Researcher: How does an antibody cover a site that mixes greasy side chains with charged ones, across helices and loops, without burying a charge unpartnered? The target is a hemerythrin-like metal-binding domain-containing protein from Treponema.

Target sequence: MSENAFFKWTDDLSVGFCEIDLHHKKLLLILNKFKDSLELSDADYKAQIGRIIKDLSDYTEYHFSEEEKFMKTYDCPLYETHRKMHEDFIKQVKRGLPVLVTGNKQKGAEFCSFLGNWLLNHIADADHKWAEFIHNEKA

Starting antibody Fv: VH: EVQLVESGGGLIQPGGSLRLSCAASGLTLSFYGLHWVRQAPGKGLEWVSVLYKSGDTYYADSVKGRFTISRNNSKNTLYLQMNSLRAEDTAIYYCARALGNAFFSWGQGTLVTVSS VL: DIQMTQSPSSVSASVGDRVTITCRASQGIENDVAWYQQKPGKAPQLLIYAANILQSGVPPRFSGSGSGTDFTLTITSLQPEDFASYYCQQTYDTDSYTFGGGTKVEIK

Modeller: None of these binders has been made or tested, so structures and binding effects alike are predictions. Numbering runs sequentially along each chain. Binder residues are marked heavy or light, and all others are the target's. Each mutant is compared with the parent, the best design so far.

Researcher: How does heavy L99→Y look for binding?

Modeller: Poor; predicted binding deteriorates sharply. In CDR-H3, the leucine rests against L120, N121 and A124. The tyrosine mutant cannot be placed reliably, perhaps because a rigid ring is too large for that spot on the helix.

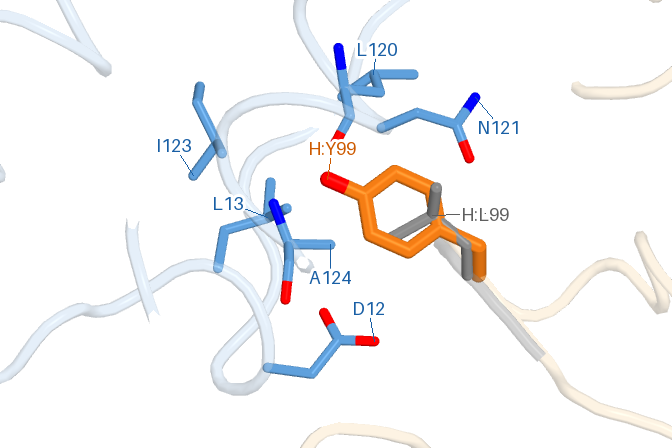
Heavy L99→Y laid onto the parent's pose near L120, N121 and A124, with the old side chain gray, the new one orange and target residues blue. Throughout, dashed lines are the polar contacts of just the one model drawn; the text goes by what most predictions agree on, which may be fewer bonds.

Researcher: Is binding impaired by heavy L99→W with light I53→F and light Q55→N?

Modeller: Yes, severely, in the prediction. In the parent's CDR-L2, light I53 lies against F6 and F7, and light Q55 grazes N117. The mutant has no dependable pose. Another large ring replacing heavy L99 is a suspect, but the substitutions cannot be separated.

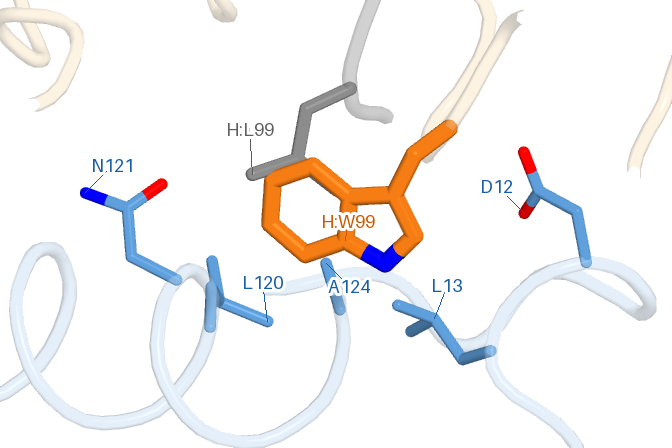
Heavy L99→W with L120, N121 and A124.

Researcher: True or false: heavy F31→E makes this a weaker binder.

Modeller: True, it is predicted to be far weaker. This CDR-H1 ring lies across H128, K129 and E132, and with glutamate the placement becomes uncertain. Even charged residues offer carbon surfaces for packing, which glutamate would probably cover poorly, and it may also repel E132.

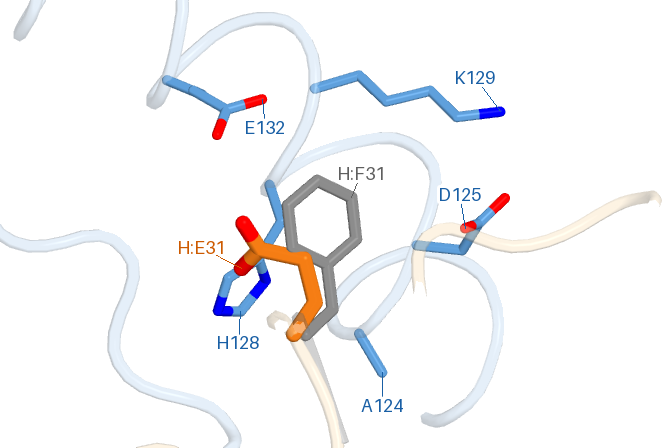
Heavy F31→E laid onto the parent's pose near H128, K129 and E132.

Researcher: Following heavy F31→N, how does the mutant compare with the parent?

Modeller: It is expected to bind worse. Asparagine keeps the contact with H128 but loses K129 and E132. Heavy T28 now meets E132, apparently too little to make up for the ring.

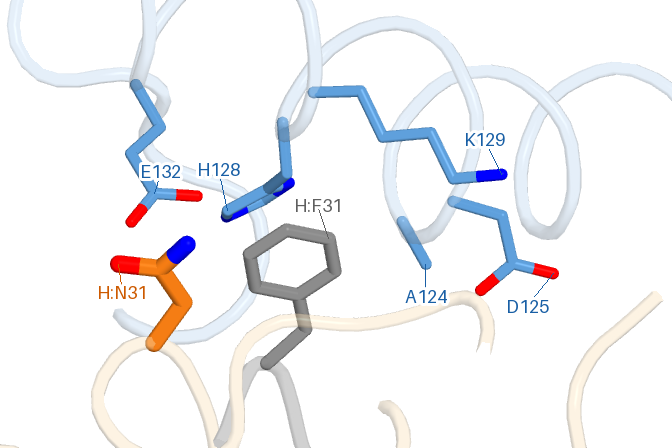
Heavy F31→N with H128, K129 and E132.

Researcher: Does binding rise after heavy F31→Q?

Modeller: No, computed binding falls steeply, and no trustworthy pose emerges. Glutamine is neutral, so charge alone is unlikely to explain the glutamate result. All three polar replacements give up the broad hydrophobic face that covers H128, K129 and E132.

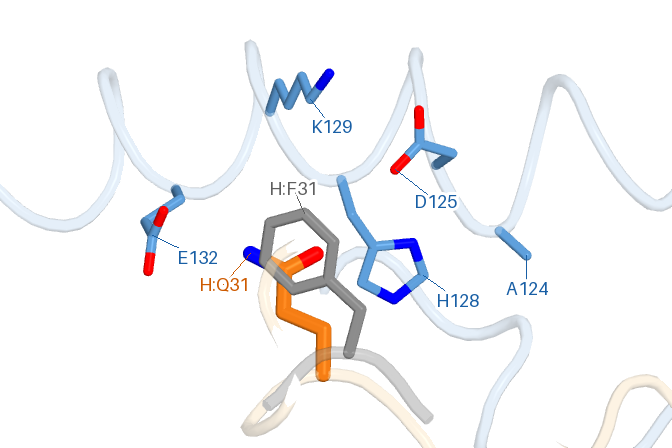
Heavy F31→Q laid onto the parent's pose near H128, K129 and E132.

Researcher: How do heavy K53→R, heavy L99→A and heavy G100→M look together?

Modeller: Poor; modelled binding deteriorates. In CDR-H2, the lysine hydrogen-bonds to H128 and the backbones of D12 and S14, while arginine keeps only the S14 bond. Alanine trades the leucine's packing for faint contact with D12 and A124. Where glycine only skims T10 and D12, methionine reaches L13 and L120 and bonds to D12 through its backbone.

The pose shifts, adding CDR-H1 contacts but costing light-chain contacts with F6 and N117. No single substitution can be blamed.

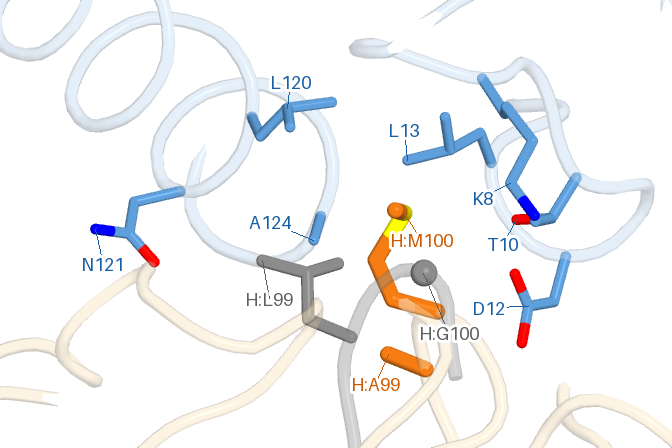
Heavy G100→M and heavy L99→A with D12, L13, L120 and A124.

Researcher: Is binding impaired by light N31→I?

Modeller: Not at all; predicted binding is enhanced, and this becomes the parent. The CDR-L1 asparagine hydrogen-bonds to K8 and the backbones of N4 and A5, whereas isoleucine nestles against F6 and K8. Exposed hydrogen bonds compete with water, so burying hydrophobic surface may be worth more here.

The pose also moves, which could contribute. Heavy T28 gains bonds to E132 and N136, and heavy F31 exchanges H128 for H135, while light Y49 loses its bond to N117 and light A50 leaves F6.

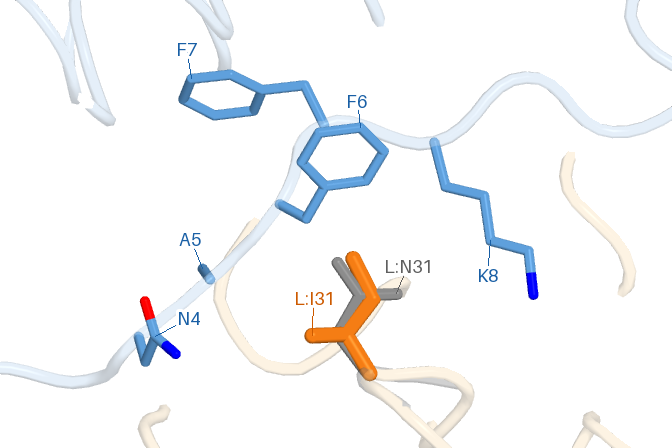
Light N31→I near N4, A5, F6 and K8, with the old binder laid onto the new pose.

Researcher: True or false: light Q55→Y weakens binding.

Modeller: False, it is predicted to strengthen it, and the tyrosine is carried forward. Glutamine only brushes N121, and tyrosine only brushes N121 and D125. The benefit may be indirect, since heavy F104 now settles against D125 and heavy T28 against E132.

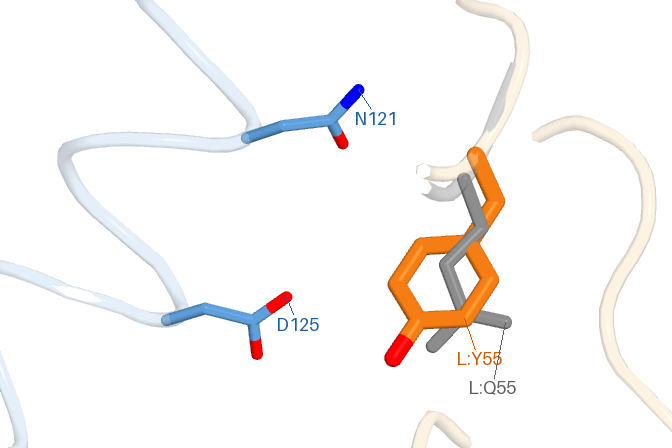
Light Q55→Y with N121 and D125.

Researcher: Following heavy G100→P, how does binding compare with the parent's?

Modeller: It is computed to be much worse. In this parent the glycine backbone hydrogen-bonds to D12, and the mutant has no reliable placement. Proline lacks an amide hydrogen and restricts backbone angles, either of which could disrupt the loop's fit.

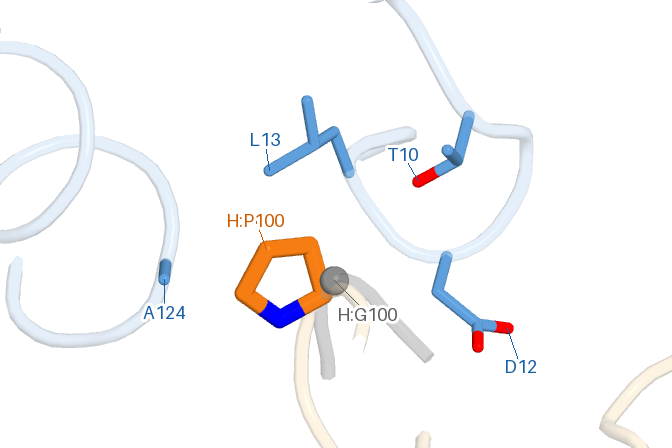
Heavy G100→P with T10, D12 and L13.

Researcher: Does binding rise after light E30→N?

Modeller: No, it is predicted to drop sharply. The CDR-L1 glutamate forms a salt bridge with K8, which neutral asparagine cannot reproduce. That loss is a plausible cause, though the mutant's pose is too uncertain to read.

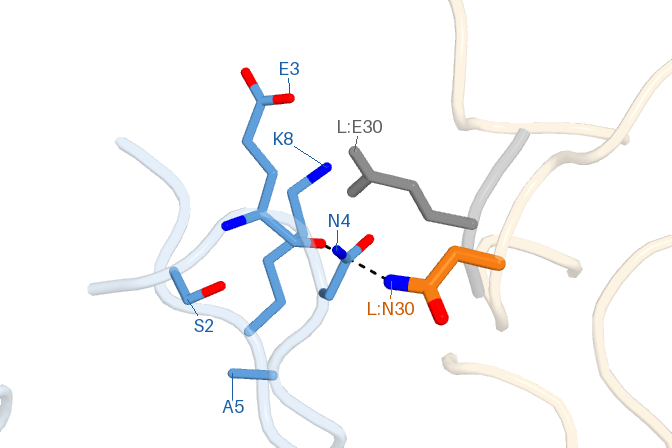
Light E30→N with N4, A5 and K8.

Researcher: How does light Y55→F look for binding?

Modeller: Unremarkable, with predicted binding about unchanged, so the parent keeps tyrosine. Phenylalanine still grazes N121 but no longer D125, and heavy F104 also loses D125. The hydroxyl seems to matter little in this parent.

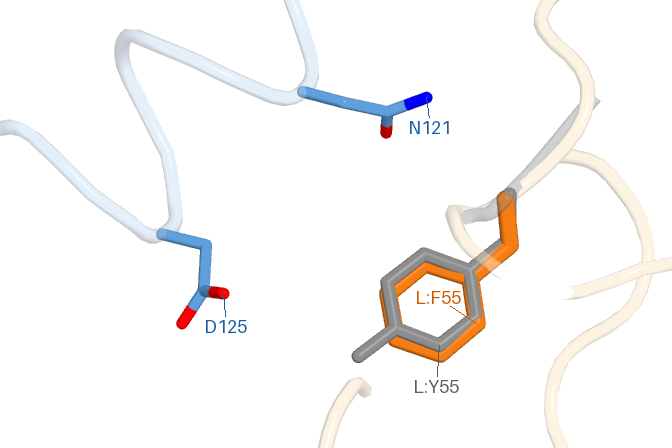
Light Y55→F with N121 and D125.

Researcher: Is binding impaired by heavy Y32→L?

Modeller: Yes, modelled binding is badly impaired. The CDR-H1 tyrosine leans on H128 and hydrogen-bonds to E132, while leucine scarcely reaches D12 in a shifted pose. A few contacts form elsewhere, but they apparently cannot offset the further losses of heavy T28 with N136, heavy L99 with H128 and heavy G100 with D12.

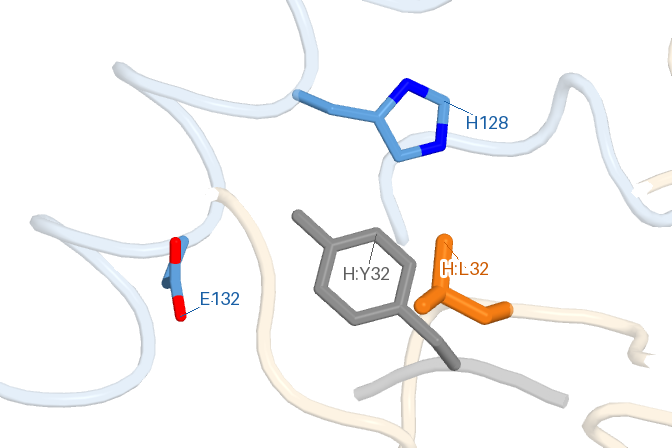
Heavy Y32→L with H128 and E132.

Researcher: True or false: combining heavy Y32→L, heavy G100→N and heavy F104→N makes a weaker binder.

Modeller: False, it is predicted to be stronger, and all three enter the parent. The pose shifts, and heavy L32 sits against D12 instead of H128 and E132. Heavy N100 replaces the glycine's bond to D12 with bonds to the backbones of F6 and K8, and also contacts L120. Heavy N104 gives up the ring's packing against A124 and D125 and just skims N121.

Elsewhere, heavy G33 bonds to D12 and heavy K53 engages D11, though heavy T28 and heavy L99 lose contacts. An amide suits exposed loop backbone because it both donates and accepts hydrogen bonds, but neither asparagine is seen alone. The lesson is that a substitution unfavorable by itself can belong to a favorable combination.

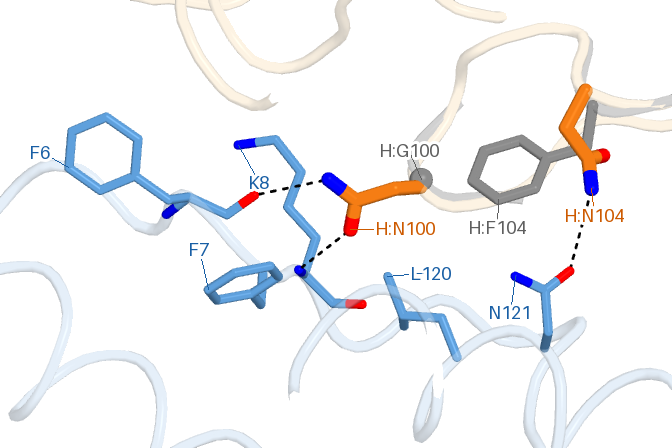
Heavy G100→N and heavy F104→N near F6, K8, L120 and N121, with the old binder laid onto the new pose.

Researcher: Following heavy A98→I, how does the mutant compare?

Modeller: It is expected to bind far worse than the parent. Both residues at this CDR-H3 position make only marginal contact with D12, and heavy K53 loses its packing against D11. The contacts do not explain so large a drop.

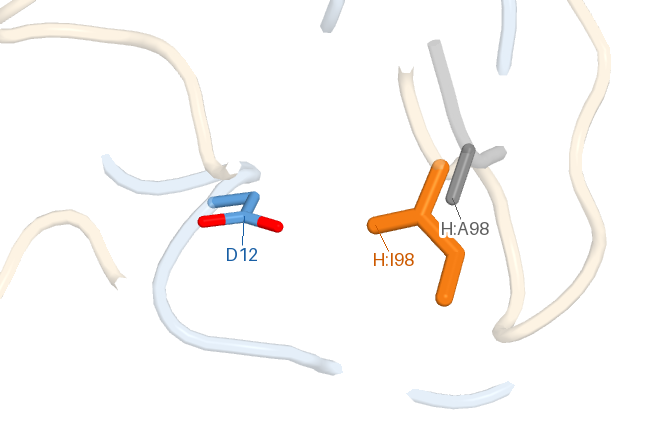
Heavy A98→I with D12.

Researcher: Does binding rise after heavy R97→K, heavy N101→D and light Y49→E?

Modeller: No, predicted binding falls a long way, with no credible pose. In the parent, heavy R97 forms a salt bridge with D125, and heavy N101 grazes K8 and T10. Light Y49, a framework residue, covers F7 and L120 and hydrogen-bonds to N117. A carboxylate beside those hydrophobic residues could be costly, and lysine may not match arginine's geometry, but the effects are entangled.

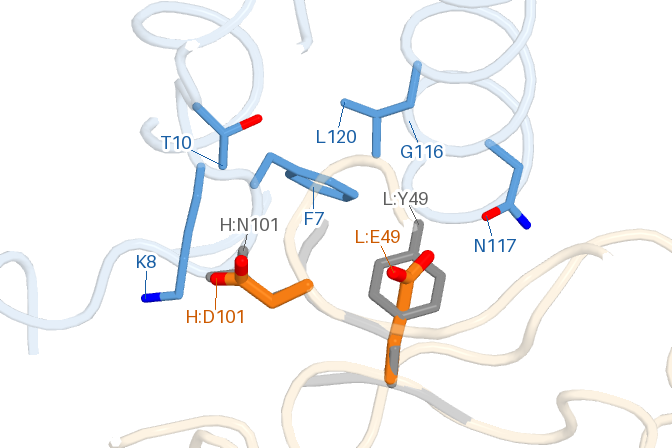
Light Y49→E and heavy N101→D laid onto the parent's pose near F7, K8, N117 and L120.

Researcher: Which design is best overall?

Modeller: The one carrying light N31→I, light Q55→Y, heavy Y32→L, heavy G100→N and heavy F104→N. It is predicted to bind far better than the start, with a confidently modelled interface.

Final sequence: VH: EVQLVESGGGLIQPGGSLRLSCAASGLTLSFLGLHWVRQAPGKGLEWVSVLYKSGDTYYADSVKGRFTISRNNSKNTLYLQMNSLRAEDTAIYYCARALNNAFNSWGQGTLVTVSS VL: DIQMTQSPSSVSASVGDRVTITCRASQGIEIDVAWYQQKPGKAPQLLIYAANILYSGVPPRFSGSGSGTDFTLTITSLQPEDFASYYCQQTYDTDSYTFGGGTKVEIK

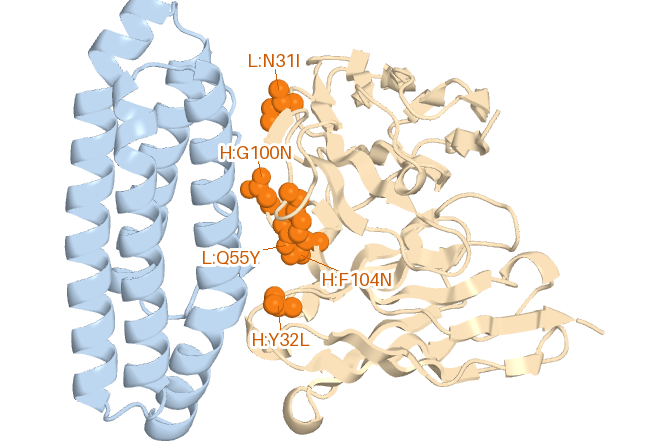
The final complex, with the target pale blue, the binder pale orange and side chains that differ from the start as orange spheres.

Researcher: What does this target want from a binder?

Modeller: The predictions favor hydrophobic cover for F6 and F7, supplied by light I31, light Y49 and light I53. Along the helix, they favor leucine at heavy 99 against L120, phenylalanine at heavy 31 over H128 and E132, and an aromatic ring at light 55 near N121.

Charges find partners in the final model: heavy K53 with D11, heavy R97 with D125 and light D32 with K8. Glutamate at light 30 also looks worth keeping, although its salt bridge is not among the final contacts. Heavy L32, heavy N100 and heavy N104 are favored as a set, with heavy N100 bonding to the target's loop backbone.

The predictions disfavor large rings at heavy 99, polar replacements at heavy 31, proline at heavy 100, isoleucine at heavy 98, and leucine at heavy 32 on its own.